# Designing a minibinder against MraZ

A phenylalanine on one of the target's helices sits at the center of this site, with arginines nearby and a proline-bearing loop to one side. The target is the transcriptional regulator MraZ from Chloroflexota, possibly just one domain of it, and the binder is a 93-residue helical miniprotein. None of these binders has been made or tested, so every structure and binding effect is a prediction.

Target sequence: MFLGEYYHSIDSKGRVTVPSAYRDKFQKGCVLSRGWERYLIIYSTNTFLKMANRSQELSPTVPEHRVLQRVMFASAREGQLDKLGRVNIPAFLRAYAGLDKDVVLAGVGGWIEVWNKEDWEMQLHTVNDSEANAERFAALNLAISPDISDAFAEDI

Starting design: SLKEFVDNFLKSHYQQAKAESKSLSPEYKKKAKPLLKEAEKLLKKYEEAEDEDEDFDDEIAEKIREILEEIFETLGLLWDVIEAHQEEEKKKQ

Modelled complex:
């Protein structure tokens, strides 16, 4: 389970420090890939292979399935933590996500996301919009408890 | 490993497209044939590029990404040919 938000920087060699809270999950390696928007995802290798096995069950006769498989596999690269808990981010992935110096590593349960800091701060405006969140959760049938919606409203 | 998984996935995808192309009319087989040859060439190129990747290297990573993009593009074009044949057959009915 990956949780929390960690503010870090990318060094001159394209390495980012992985928060110590996450390092045990990456001892057997990780996979870096494009996210669905302008961010990167870092999976544990095991989690990535589980998702990859699920996606290969999708028929290649459906164009949308091919797009998903292309996005998932064409940019995916194995990574390893160094002795200082850093991982190299390939240059093409840094360019994709607009990663420069200041980044945010955000745990989202199953994996971590790597964001340009400014882009992340724009996402915080979206996340903190209690009215939009209530509508989103209702549309996804995740509004099991009204307390979740009230909690978001109070945080504004 | 990730590279073994990806290699096996791409080969399986190619074999599915190849199998579907066997039932194409001669006109559509003529369109599919160069795409099948290109995909097979690219799959070999991918395997060779992954064998060169001993350590992290941005140039090799970019090369592999480009080859993978070409494979997906070529297979997509091949499926477009197969779909066009299926659409034409529906119109005859």

The central phenylalanine is target F73, which binder F5, F9 and F72 pack against. Each variant is built on the running best and compared with it.

## F to W at position 5

Changing F to W at position 5 is predicted to be harmless, with no real gain. In the binder's first helix, F5 lies against target L49, A52, N53, Q56 and F73. Tryptophan covers much the same patch and hydrogen bonds to target N53, while binder F56 picks up target I89. Either ring seems to fit, and F5 stays.

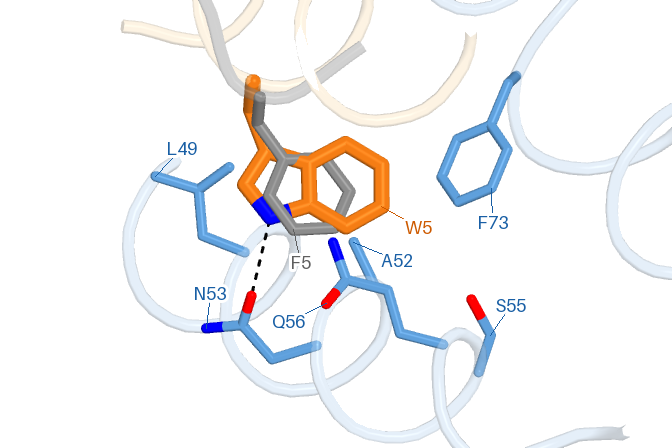
F to W at position 5 near target L49, N53 and F73, with the old side chain gray, the new one orange and target residues blue. These views use one predicted model apiece and draw its polar contacts as dashes; a bond that most other predictions lack is treated as absent in the text.

## W to F at position 79

The score is essentially unchanged by W to F at position 79. Both residues pack from the binder's third helix onto target P60, T61 and R66, so the smaller ring apparently supplies enough surface. W79 is kept.

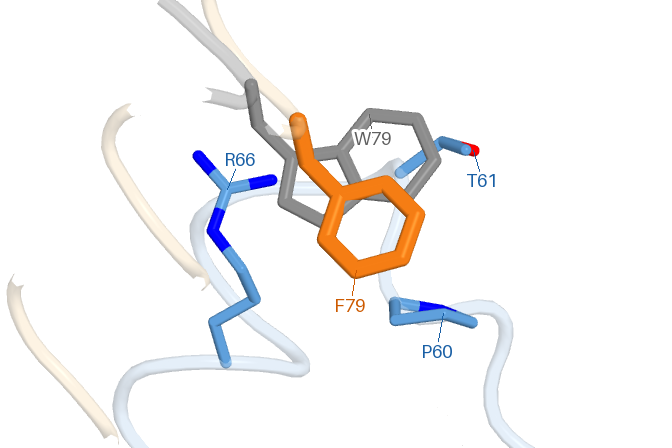
W to F at position 79, beside target P60, T61 and R66.

## R to H at position 65

With R to H at position 65, the variant is superior by the score. The third-helix arginine packs only on target F92. Histidine retains that contact, adds target S75 and hydrogen bonds to the backbone of target A74. A compact ring probably suits this spot better than a long positive side chain near target R34. This is the new running best, in which binder D58 also pairs with target R94.

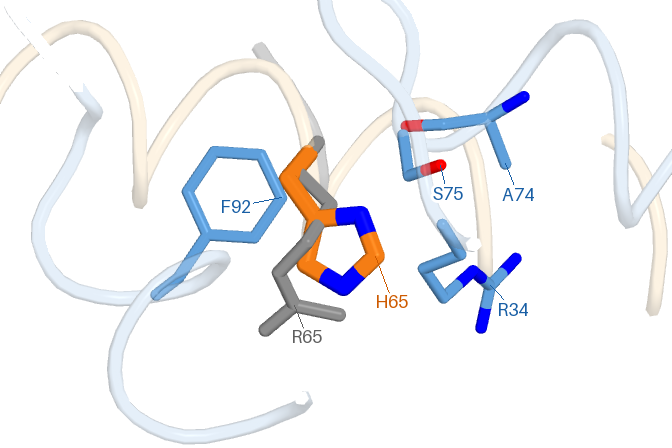
R to H at position 65, with target R34, A74, S75 and F92.

## A to P at position 61

Going from A to P at position 61 is computed to be strongly unfavorable. Alanine rests on target F92, whereas the proline variant cannot be placed on the target with confidence. Proline lacks a backbone amide hydrogen and may distort this early part of the third helix. A61 stays.

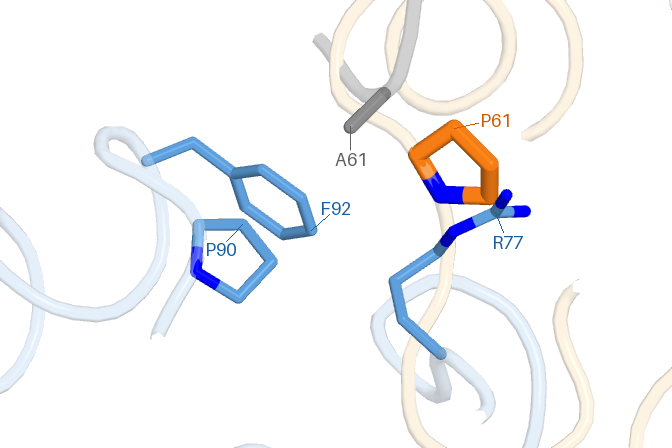
A to P at position 61, overlaid on the earlier design's pose near target R77, P90 and F92.

## F to L at position 56, A to V at 61, H to Y at 65

Together, these changes are predicted to be harmful. In the binder's loop, L56 gives up phenylalanine's packing on target N88 and P90 and only grazes target R77. Valine adds target R77 and P90 to alanine's contact with target F92. Tyrosine trades histidine's backbone hydrogen bond for one to target R34.

Binder D58 also loses its salt bridge to target R94, and binder I64 leaves target R77. No single change can be blamed, and none is carried forward.

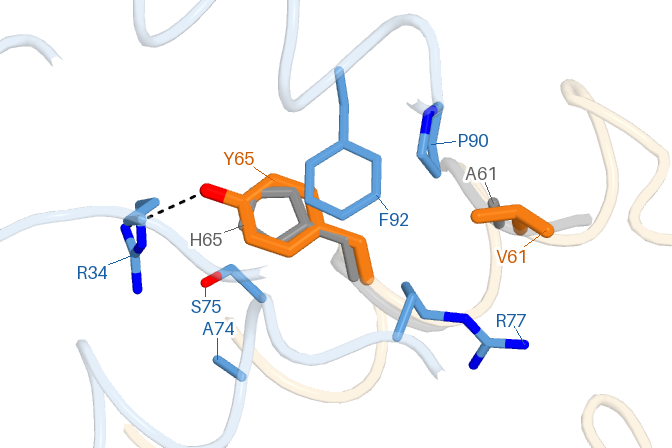
H to Y at position 65 and A to V at 61, among target R34, A74, R77 and F92.

## Q to E at position 16

Q to E at position 16 is computed to be neutral. Both side chains touch target P60 from the first helix, and the added charge finds no partner. The running best keeps Q16.

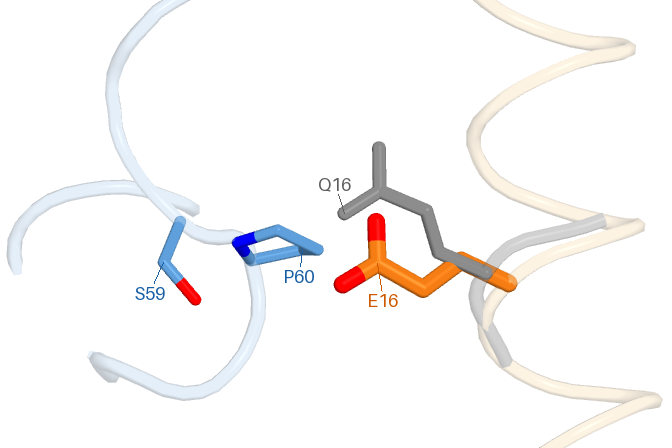
Q to E at position 16, next to target S59 and P60.

## H to F at position 65

The variant with H to F at position 65 is level with the running best by the score. Phenylalanine cannot make histidine's hydrogen bond, but it packs on target R34, A74, S75 and F92. Binder D58 and I64 again lose target R94 and R77. Ring packing may make up for these losses, which suggests the hydrogen bond is optional. H65 remains.

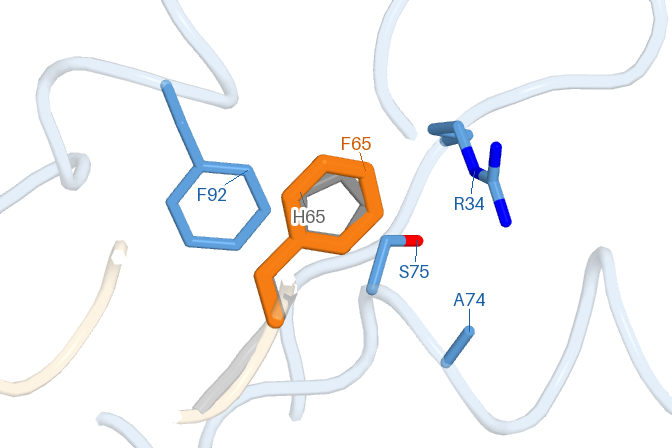
H to F at position 65, with target R34, A74, S75 and F92.

## F to H at position 56

Replacing F with H at position 56 is predicted to be harmless. Phenylalanine packs on target N88 and P90, while histidine merely brushes target N88. This loop contact therefore seems to contribute little. F56 is retained.

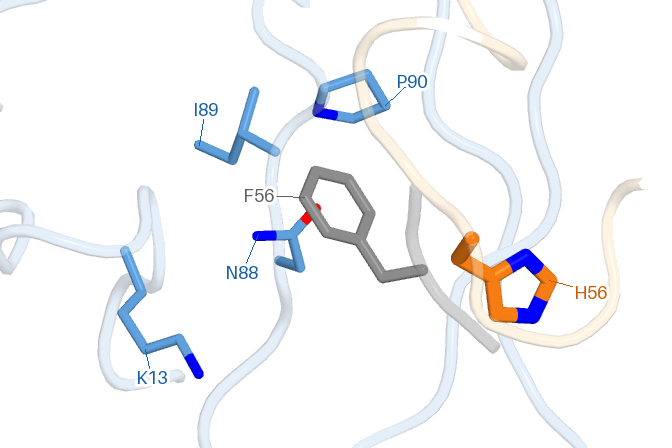
F to H at position 56, near target N88, I89 and P90.

## D to N at position 58, E to Q at 69, D to S at 80

This variant is inferior by the score. All three changes remove a negative charge from the third helix. Binder N58 keeps aspartate's hydrogen bond to the backbone of target A91 but loses the salt bridge to target R94. Binder Q69 replaces salt bridges to target R34 and R70 with a hydrogen bond to R70, and binder S80 lets go of target R66.

New contacts from binder A61 and E62 to target P90 and F92, respectively, do not make up the difference. The lost charge pairing is the likely cause, though its parts cannot be separated. The acids stay.

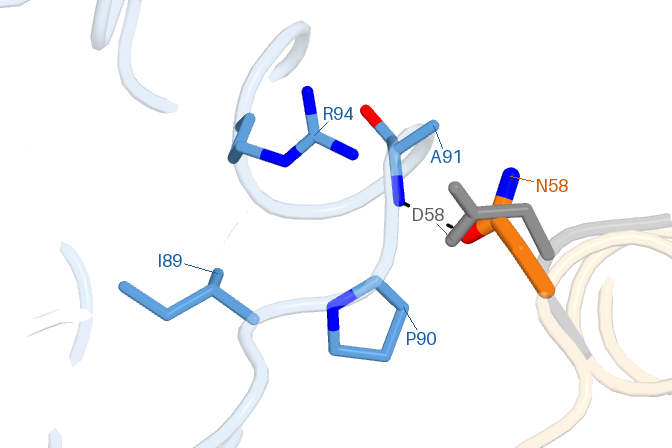
D to N at position 58, beside target P90, A91 and R94.

## L to I at position 68

L to I at position 68 is computed to be unfavorable. Both residues pack on target A74, and although binder I64 loses target R77, that also happens in a harmless variant. The contacts thus leave the result unexplained. Isoleucine's branch near the backbone may fit the third helix less well, and L68 is kept.

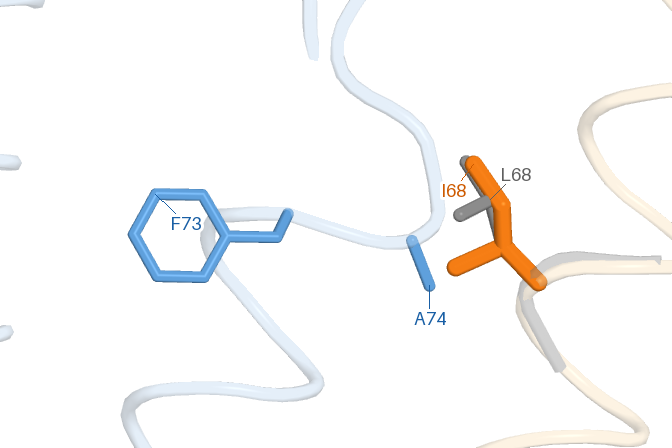
L to I at position 68, by target F73 and A74.

## F to Y at position 9, D to E at 53, E to K at 69

The combination is predicted to be very harmful. Tyrosine preserves the packing on target Q56, Q69 and F73 and adds a hydrogen bond to that Q69. Binder E53 still pairs with target R77. Binder K69, however, makes no lasting contact where glutamate bridged target R34 and R70.

Binder E73 also loses target R70, and binder L2 its backbone hydrogen bond to target E78. A positive charge facing two arginines is the likeliest culprit, but it is not tested alone. All three changes are dropped.

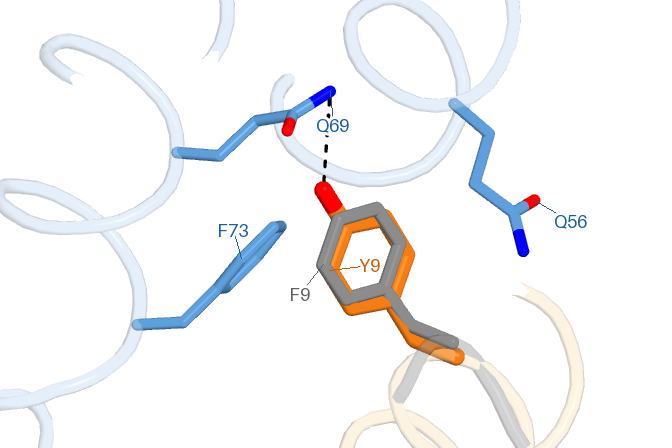
F to Y at position 9, with target Q56, Q69 and F73.

## D to E at position 53

On its own, D to E at position 53 leaves the score about the same. Either acid reaches target R77 from the binder's loop, which points to the other two changes in the previous variant. D53 stays.

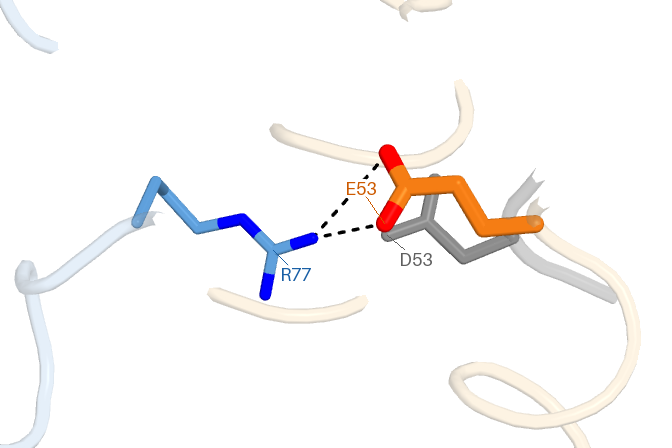
D to E at position 53, facing target R77.

## L to N at position 2, D to N at 53, E to D at 69

By the score, this variant is far inferior. Binder L2 fills a patch formed by target V31, F48, A76, R77 and E78. Polar asparagine holds on only to target E78, backbone hydrogen bond included. Binder N53 loses the salt bridge to target R77, and the shorter binder D69 reaches target R70 but no longer R34 or A74. Binder Q16 also leaves target P60.

Lost hydrophobic packing and lost charge pairing could both contribute. The running best is unchanged.

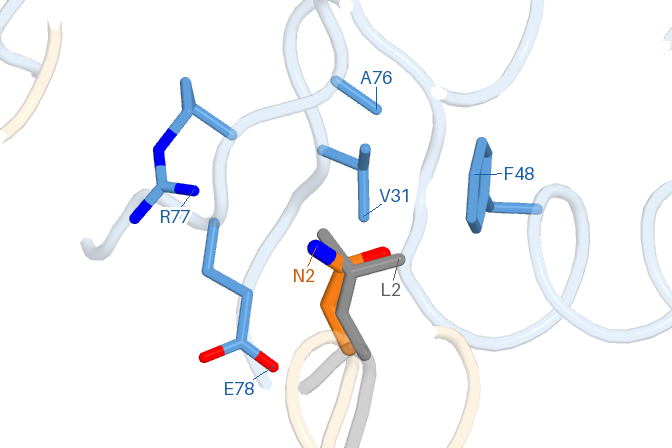
L to N at position 2, among target V31, F48, A76, R77 and E78.

## E to L at position 73

Changing E to L at position 73 is predicted to be harmful. The third-helix glutamate forms a salt bridge with target R70, while leucine finds no stable partner. Binder D58 and I64 lose their contacts with target R94 and R77 too, but those losses were tolerated with F65. The missing bridge to R70 is the better explanation, and binder E73 is retained.

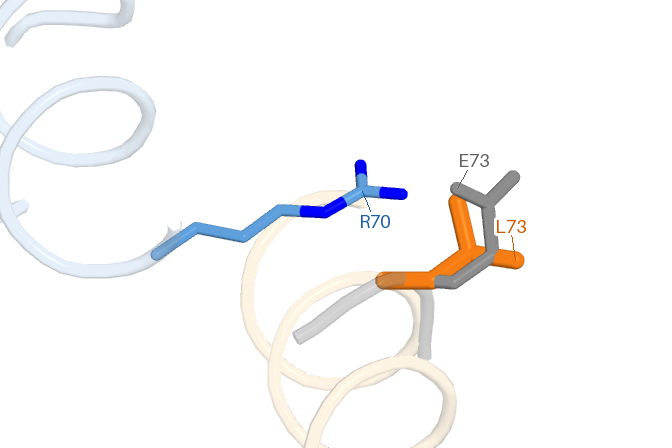
E to L at position 73, beside target R70.

## S to N at position 12, H to R at 13, E to V at 83

These changes are computed to be favorable. Binder position 12 has no steady contact before or after. Arginine keeps histidine's packing on target P60 and adds hydrogen bonds to the backbone of target Q56 and L58. Valine packs on target T61, where glutamate had no lasting partner.

Binder Q16, E50 and D58 lose their contacts with target P60, R77 and R94, respectively. A firmer hold around the P60 loop plausibly outweighs this, though no change can take sole credit. All three are carried forward.

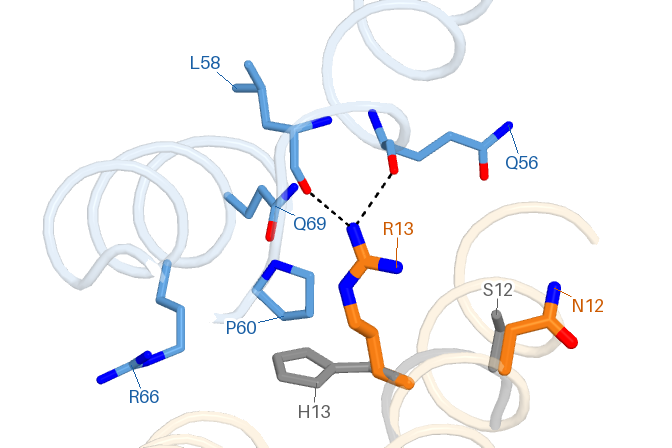
H to R at position 13 and S to N at 12, near target Q56, L58 and P60.

## The final design

The best design overall carries N12, R13, H65 and V83. It is far superior to the start by the score, and its interface is predicted with confidence.

Final sequence: SLKEFVDNFLKNRYQQAKAESKSLSPEYKKKAKPLLKEAEKLLKKYEEAEDEDEDFDDEIAEKIHEILEEIFETLGLLWDVIVAHQEEEKKKQ

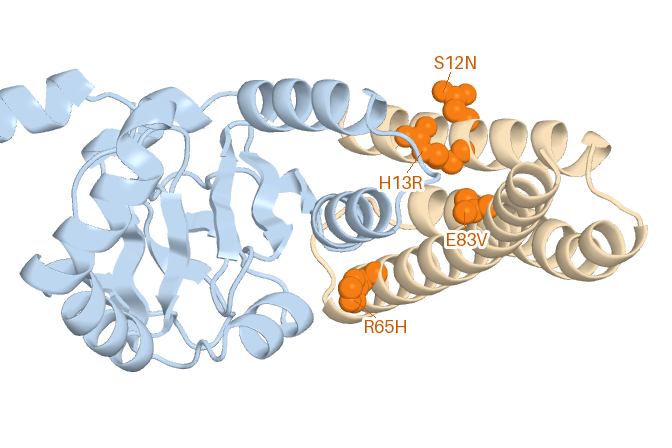
The final complex, with the target pale blue, the binder pale orange and the changed side chains as orange spheres.

## What this target wants

The predictions favor a hydrophobic center, with binder F5, F9 and F72 around target F73, L68 on target A74, and L2 against target V31 and F48. Binder positions 5 and 79 accept either F or W. Position 65 prefers H or F to arginine near target F92.

They also favor acids facing the target's arginines. The clearest case is binder E73 on target R70. Grouped changes give less direct support for binder E69 on target R34 and R70, D80 on target R66, and D or E at position 53 on target R77. Binder R13 and V83, introduced together with N12, appear to suit the target's P60 loop, while binder positions 16 and 56 tolerate the changes tried.

The computed results argue against proline at binder position 61, isoleucine at 68 and leucine at 73. With less certainty, they also argue against a polar residue at position 2 and against neutralizing, shortening or reversing the acid at 69.